# Side-chain swaps in a minibinder against a DUF1493 family protein

A lone cysteine sat in the helical part of the binding site on the target, a DUF1493 family protein from Bacteroidota. Nearby lay hydrophobic and charged side chains and a loop with exposed backbone. Structures and effects alike were computed rather than measured, each effect by comparing predicted interfaces.

Target: MEDLKFEMLISFIRGEIGEFHLEIKKDTLIEDELGVTGDDGIELICNYSKQFNVDITDFKFDKYFYPEPGIFNALKKTISPIRINDLYNGMINGKLL

Starting binder: NNNSPEAKENKRIQDIILDIIVEILKIIMALRGLGDDSEEVERIIEILYEIVTKLFKEYFALA

Backbone model:
């Protein structure tokens, strides 16, 4: 992997969630596979915006993150997936959808 | 200009704005956690997102 922006993103993600061993790829699901839900999702996305100067004004947090882990597992199918690649594209485009 | 008093004050203001945004977003998520999809709750969430949008505009204006 020679893309410095992608490596910067992965390094940021590992620092935010404290995960240094799990393989993280572009298709990795931020909530289902990295376990980022609720307020942790808000913190991650807001810190991502600050770190990489990405406009998140139009990002609808309640569409992509469960309010609390475990409470909404039965309703998991009602949220939209968000992947590492979405954040990577946000860095390239300057805006997260 | 990387250590100017103006740049440091703008950064401080940005951090405050982002903290407020985070707390409003947490309120939105708490409202969704109630499972109440009434029109009243949806309107409250819309208003909160409008506030977040305005705060983000101020945040990026300081960048």
């Amino acid at each position: 992997m020679e893309d410095l922006k992608f490596e910067m993103l992965i390094s940021f993600i590992r620092g935010e969630i404290g995960e240094f061993h799990l393989e993280i790829k572009k298709d990795t699901l931020i909530e289902d596979e990295l376990g980022v839900t609720g307020d942790d999702g808000i913190e991650l996305i807001c810190n991502y915006s600050k770190q990489f100067n990405v406009d998140i004004t139009d990002f609808k947090f309640d569409k992509y993150f469960y309010p609390e882990p475990g409470i909404f597992n039965a309703l998991k199918k009602t949220i939209s997936p968000i992947r590492i690649n979405d954040l990577y594209n946000g860095m390239i485009n300057g805006k997260l959808l | 200009n990387n250590n100017s008093p103006e740049a440091k004050e703008n950064k401080r203001i940005q951090d405050i704005i982002l903290d407020i945004i985070v707390e409003i977003l947490k309120i939105i998520m708490a409202l969704r956690g109630l499972g109440d999809d009434s029109e009243e709750v949806e309107r409250i969430i819309e208003i909160l997102y409008e506030i977040v949008t305005k705060l983000f505009k101020e945040y990026f204006a300081l960048a």

The 63-residue binder met the target with two helices. The first lay across target Ile42, Cys46 and Lys50 and reached target Pro67, while the second followed the target from Val54 to Asp62. This design was the first running best. Below, residues belong to the binder unless marked as the target's.

## L25M/K26V/R32N/F60R

L25M/K26V/R32N/F60R yielded a binder predicted to grip far less firmly than the running best. It could not be placed reliably, so its contacts were unknown. The swaps removed the charges behind the salt bridges from Lys26 to target Glu43 and from Arg32 to target Asp62, and changed the hydrophobic Leu25 and Phe60. Any of these could have mattered.

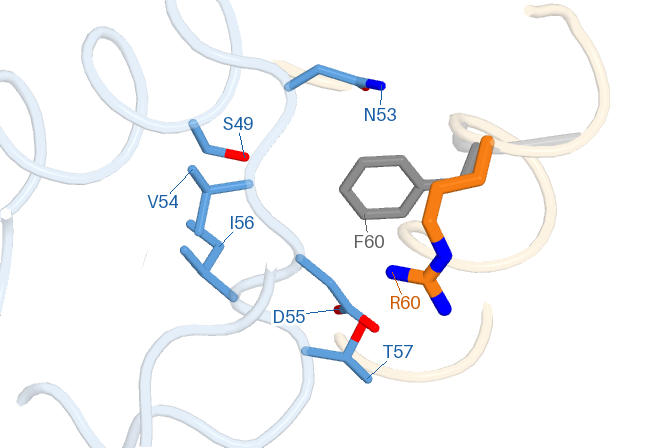
F60R laid onto the earlier pose near target Val54 and Asp55, with the old side chain gray, the new one orange and target residues blue. In every panel, a dashed line is a polar contact in that particular model; the description keeps to bonds found in a majority of the models.

## I28K/M29I

Per the model, I28K/M29I probably impaired recognition severely, and no dependable pose emerged. Ile28 had only grazed target Asp62, but Met29 had nestled among target Ile42, Phe61, Asp62, Phe65 and Pro67. A shorter, branched isoleucine may have lacked methionine's reach.

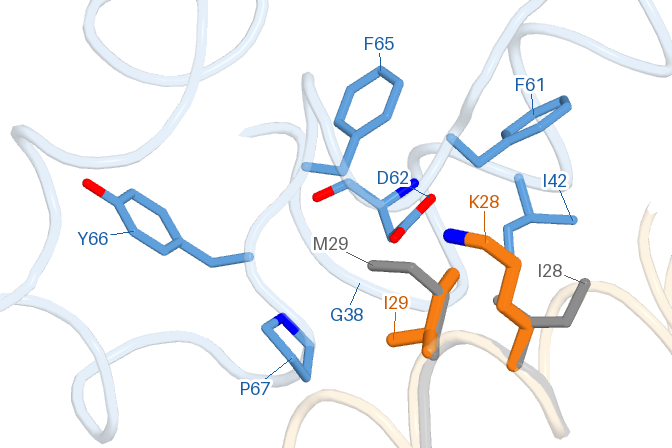
M29I and I28K laid onto the earlier pose near target Ile42, Asp62 and Pro67.

## D15W/L18Y/Y59W/F60G

The prediction for D15W/L18Y/Y59W/F60G was a far worse binder, with an uncertain placement. Tryptophan could not keep Asp15's salt bridge to target Lys50, and glycine had nothing to replace the Phe60 ring against target Val54 and Asp55. The larger rings at 15, 18 and 59 may also have crowded one another.

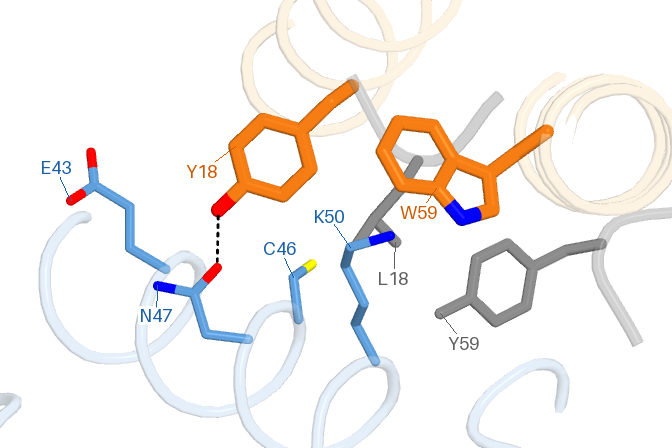
L18Y and Y59W beside target Cys46, Asn47 and Lys50.

## V22F/M29K

V22F/M29K in the first helix greatly weakened predicted binding and left the pose unresolved. Val22 had rested on target Ile42 and Cys46, where a ring may not have fitted. Lys29 put a charge at a position with largely hydrophobic partners.

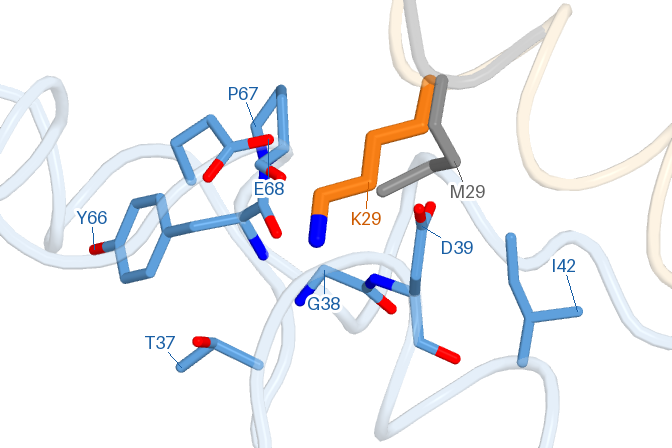
M29K laid onto the earlier pose near target Gly38, Ile42 and Pro67.

## D15K/F56Y

Assessed for binding, D15K/F56Y was predicted to hold less strongly than the running best. Asp15 had paired with target Lys50, whereas the like-charged Lys15 found no lasting partner. Tyr56 kept the old packing on target Ile56 and Thr57, though Phe60 slipped off target Val54. The charge reversal was a plausible cause but was not isolated.

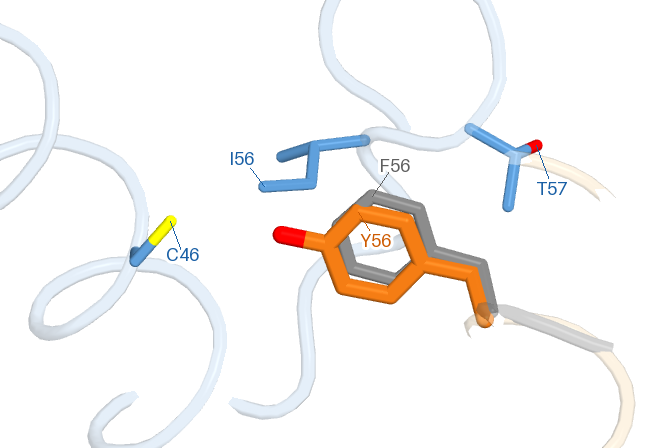
F56Y beside target Ile56 and Thr57.

## D15E/L18Y

If tested, D15E/L18Y was expected to come out behind the running best. Glu15 kept the salt bridge, and Tyr18 retained leucine's packing on target Cys46 and Lys50 while adding hydrogen bonds to target Asn47 and the Cys46 backbone. However, Phe60 left target Val54 and Asp55, so the local gains may have cost the second helix its fit.

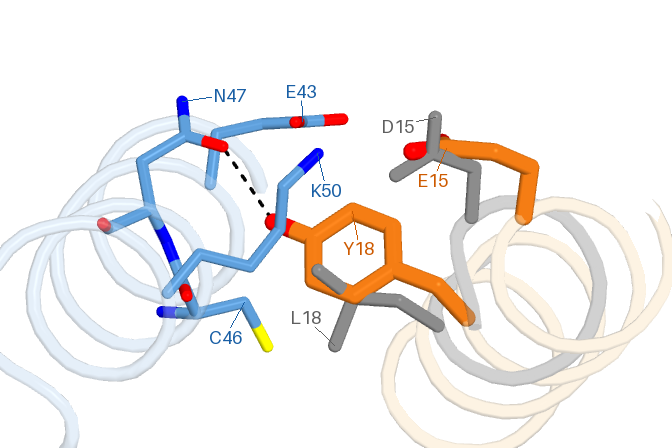
L18Y and D15E beside target Cys46, Asn47 and Lys50.

## R32A/Y49W/F56Y/F60R

R32A/Y49W/F56Y/F60R gave a far looser predicted grip than the running best, and no trustworthy pose. Arg32 had formed a salt bridge with target Asp62, and Tyr49 had hydrogen-bonded to the same residue. Losing both the charge and the hydroxyl may have unmoored that end of the interface.

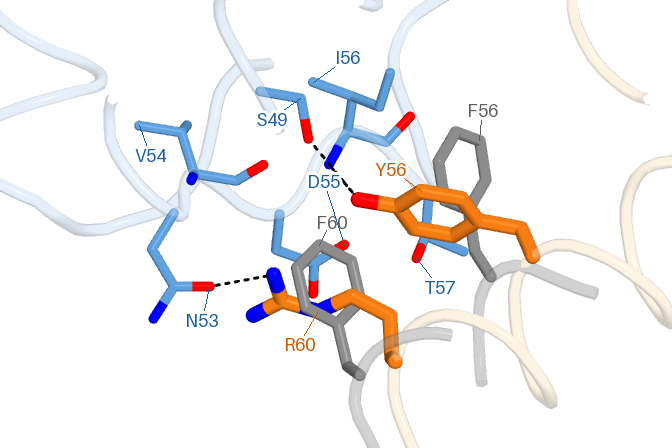
F56Y and F60R near target Val54, Ile56 and Thr57.

## L25V/Y49N

The model suggested that L25V/Y49N badly impaired recognition, leaving the binder's position in doubt. Leu25 had covered target Ile42 and Phe61, and Tyr49 had lain against target Lys60 and Asp62. Both replacements were shorter and perhaps could not span the gap.

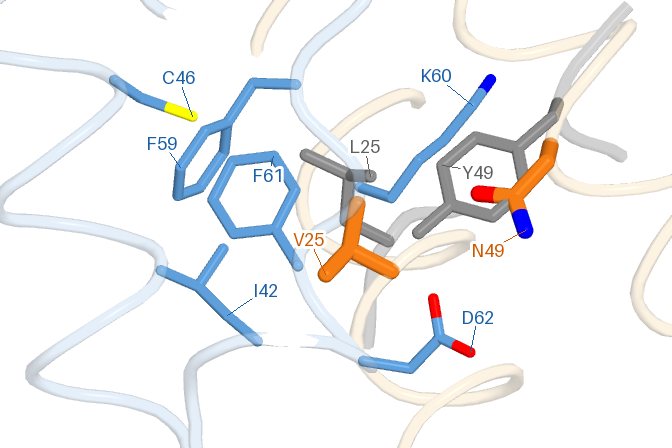
Y49N and L25V near target Ile42, Phe61 and Asp62.

## Y49V/F60I

Y49V/F60I registered as a far worse binder in the prediction, again without a credible pose. Branched aliphatic residues replaced both rings on the second helix. Valine could not reproduce Tyr49's hydrogen bonds to target Asp62 and the Phe61 backbone, which suggested that hydrophobicity alone was insufficient.

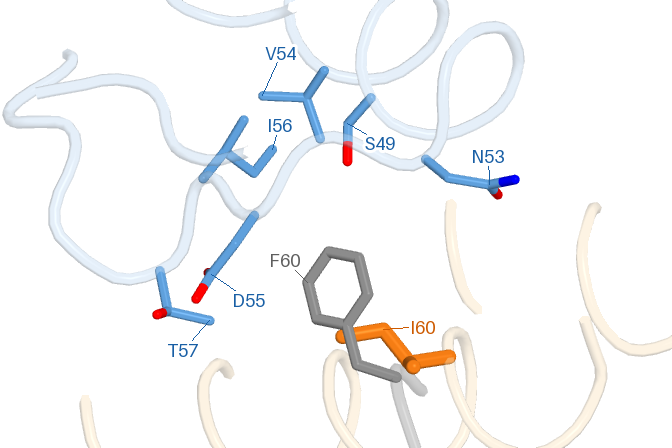
F60I beside target Val54 and Asp55.

## D15G/K26N

D15G/K26N sharply weakened modelled binding, and the mutant could not be positioned with confidence. Neither replacement could sustain the salt bridges from Asp15 to target Lys50 and from Lys26 to target Glu43. Glycine and asparagine are also poor helix formers, which may have added to the cost.

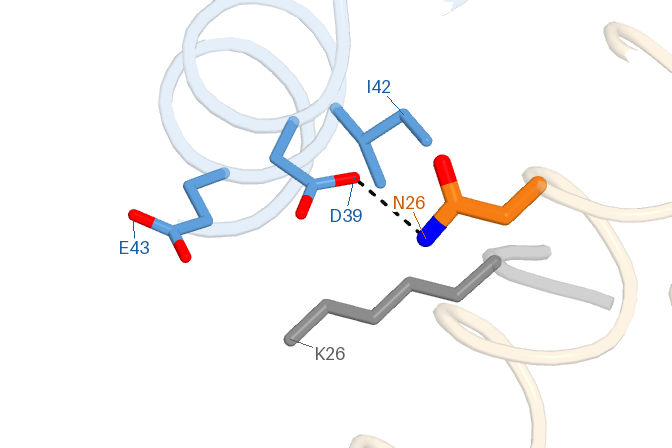
K26N beside target Asp39, Ile42 and Glu43.

## T53Q/F60Y

Binding for T53Q/F60Y was computed to be stronger than for the running best. Gln53 kept threonine's packing on target Thr57 and added a hydrogen bond to target Asp58. Tyr60 stayed against target Asp55 and hydrogen-bonded to target Ser49 and the backbone of target Val54 and Ile56. Both swaps seemed to suit a loop rich in polar groups, and both were carried forward.

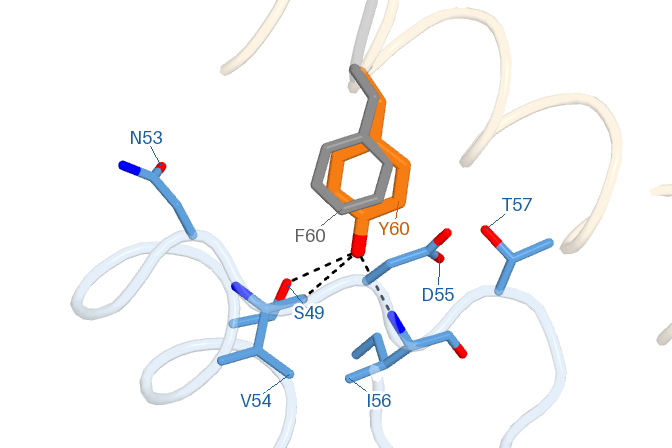
F60Y among target Ser49, Val54, Asp55 and Ile56.

## L18F/Y49F

In a test, L18F/Y49F would be expected to trail the running best. Phe18 touched target Cys46 and Lys50 as leucine had. Phe49 still leaned on target Asp62 but lost tyrosine's hydrogen bonds and its contact with target Lys60, making the missing hydroxyl the likelier cause. The mutant was set aside.

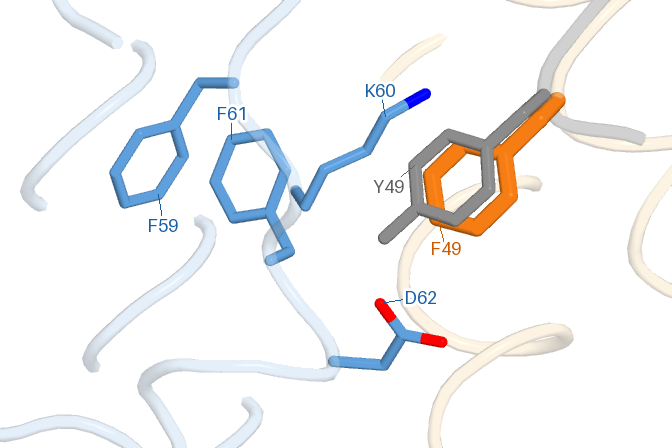
Y49F beside target Lys60, Phe61 and Asp62.

## N2P/I27T/I28R/F56L

N2P/I27T/I28R/F56L produced a binder predicted to grip more firmly than the running best. Arg28 made a salt bridge to target Asp62, where isoleucine had held no stable contact. Leu56 kept target Ile56 but released target Thr57, and Pro2 and Thr27 stayed off the interface. Met29 traded target Asp62 for Gly38 and Tyr66, while Tyr49 lost its hold on target Lys60 and Phe61. The new charge pair was a plausible contributor, though not isolated, and all four swaps were kept.

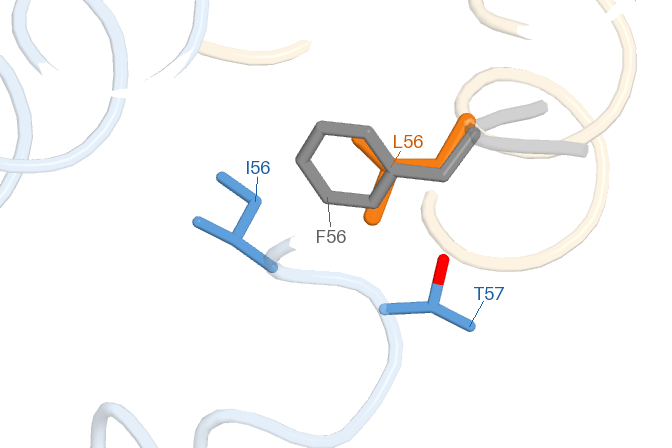
F56L beside target Ile56 and Thr57.

## L18F/E23K

According to the model, L18F/E23K probably enhanced recognition, and it became the running best. Phe18 had leucine's partners, target Cys46 and Lys50, perhaps covering them more fully, while Lys23 made no persistent contact. Arg32 gained packing on target Pro67, as did Gln53 and Lys57 on target Thr57, although Asp15 lost its salt bridge. The result also hinted that Y49F had been the liability in L18F/Y49F.

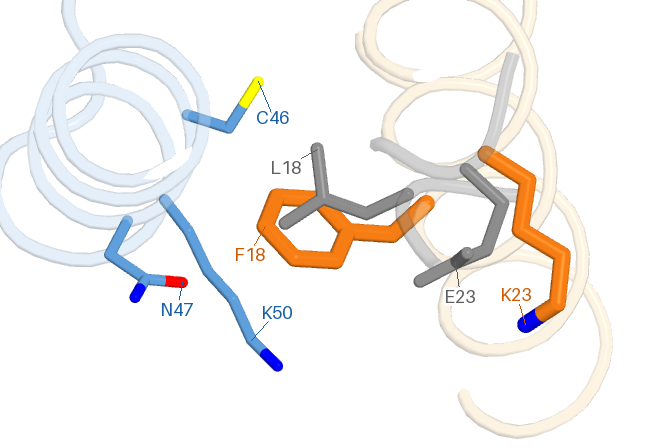
L18F and E23K with target Cys46, Asn47 and Lys50.

## E6Q/T27I/R28I/Q53T

The computed verdict on E6Q/T27I/R28I/Q53T was a worse binder. Ile28 gave up the salt bridge to target Asp62, and Thr53 still touched target Thr57 but lost glutamine's hydrogen bond to its backbone. Tyr49 also lost a bond to the backbone of target Phe59. With positions 6 and 27 off the interface, these polar losses were the likelier explanation.

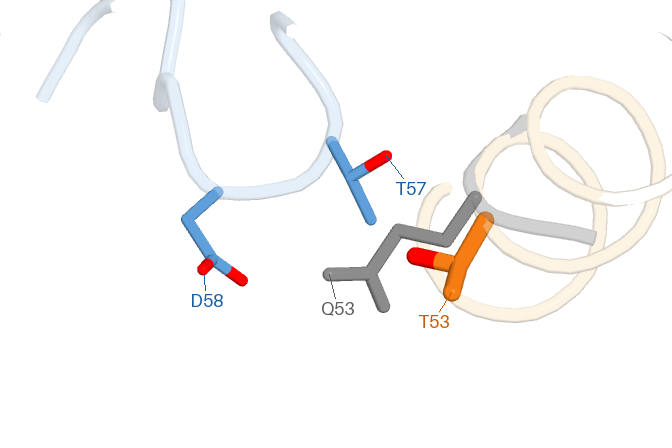
Q53T beside target Thr57 and Asp58.

## I21V/Y49Q/L56Q/Y59L

I21V/Y49Q/L56Q/Y59L greatly weakened predicted binding, and the binder adopted another pose. Position 21 moved from the edge of target Cys46 to target Phe61 and Asp62, and Leu59 merely brushed target Cys46. Gln49 bonded to target Asp62 instead of the loop backbone, which Gln56 now engaged. The new contacts apparently did not make up for the old arrangement.

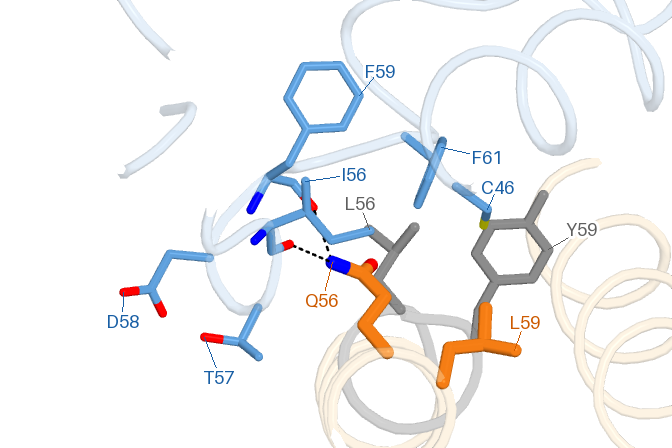
L56Q and Y59L near target Cys46, Ile56 and Phe61, with the old binder laid onto the new pose.

## N1S/P2N/F18M/R28I

When N1S/P2N/F18M/R28I was assessed, its modelled binding fell below that of the running best. Met18 kept target Cys46 but not Lys50, and Ile28 again forfeited the salt bridge, while positions 1 and 2 remained clear of the target. In both R28I mutants, Met29 withdrew from target Gly38 and Tyr66, suggesting that Arg28 helped seat its neighbour.

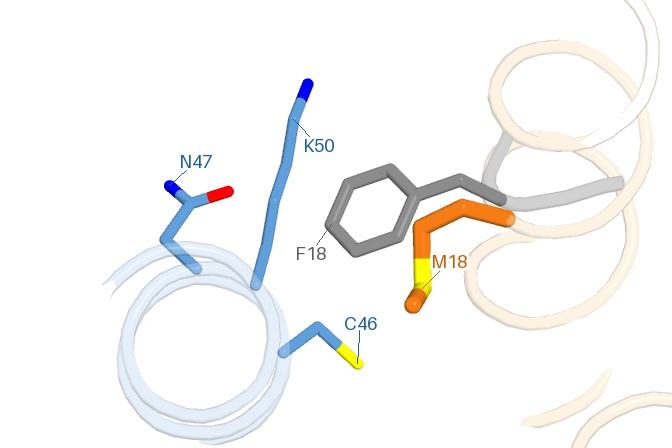
F18M beside target Cys46 and Lys50.

## F18L/L25A/I45V/Y60E

Put to a test, F18L/L25A/I45V/Y60E was expected to finish behind the running best. In an altered pose, Leu18 kept the ring's partners and Val45 stayed out of contact, but Ala25 held target Ile42 without reaching Phe61. Glu60 rested on target Thr57 and lacked tyrosine's hydrogen bonds; its charge may have suited the acidic loop poorly.

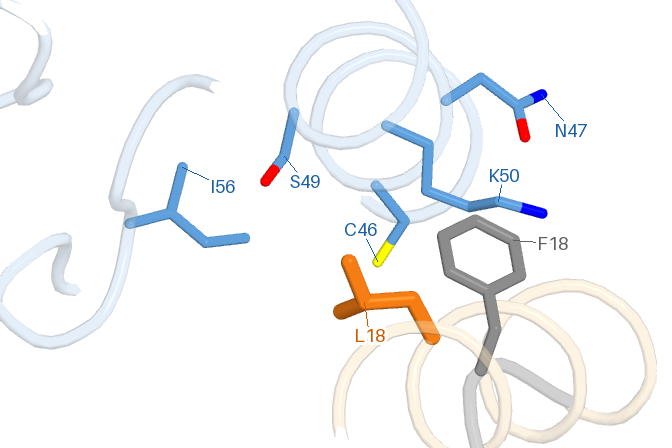
F18L near target Cys46, Ser49 and Lys50.

## G33M/I45R

G33M/I45R yielded a predicted grip about as firm as that of the running best, and was not kept. Met33 packed against target Pro67, which glycine had only skimmed. Arg45 brought a previously idle position into a salt bridge with target Asp62, but Arg32 lost its own bridge there, so gains and losses may have cancelled.

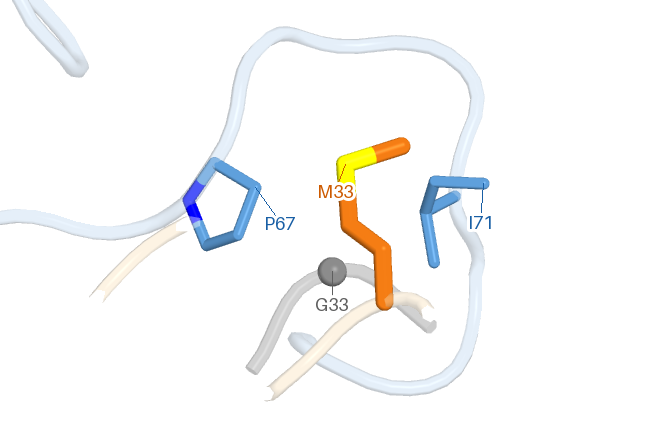
G33M near target Pro67 and Ile71.

## The final design and what the predictions favored

The overall best came from the L18F/E23K mutant and carried N2P/L18F/E23K/I27T/I28R/T53Q/F56L/F60Y. It was predicted to bind far better than the start, with a confidently modelled interface.

Final binder: NPNSPEAKENKRIQDIIFDIIVKILKTRMALRGLGDDSEEVERIIEILYEIVQKLLKEYYALA

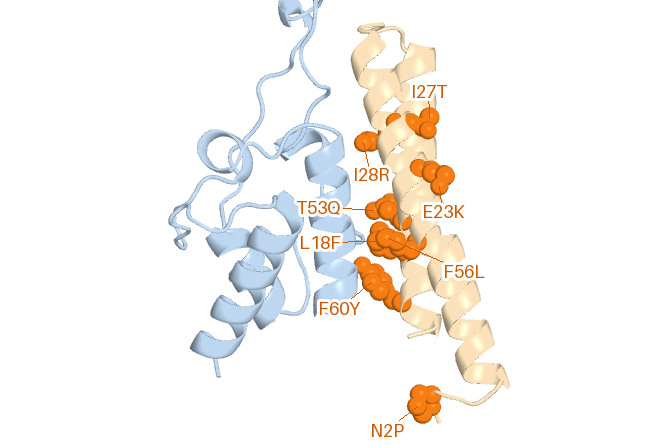
The final complex, with the target pale blue, the binder pale orange and side chains that differ from the start as orange spheres.

On the first helix, the predictions favored a hydrophobic stripe: phenylalanine at 18 and compact valine at 22 over target Cys46, leucine at 25 on target Ile42 and Phe61, and flexible methionine at 29 reaching target Phe65 and Pro67. Positive side chains flanked it, with Lys26 facing target Glu43 and Arg28 and Arg32 facing target Asp62.

On the second helix, they favored long side chains able to hydrogen-bond to the target's loop backbone, namely Tyr49, Gln53 and Tyr60, with hydrophobic Leu56 against target Ile56.

They disfavored mutants that replaced Tyr49 or Met29, shortened Leu25, removed the flanking positive charges or lost the ring at 60, and a further arginine near target Asp62 brought no clear gain. Because every mutant combined swaps, these preferences for individual positions remained inferences.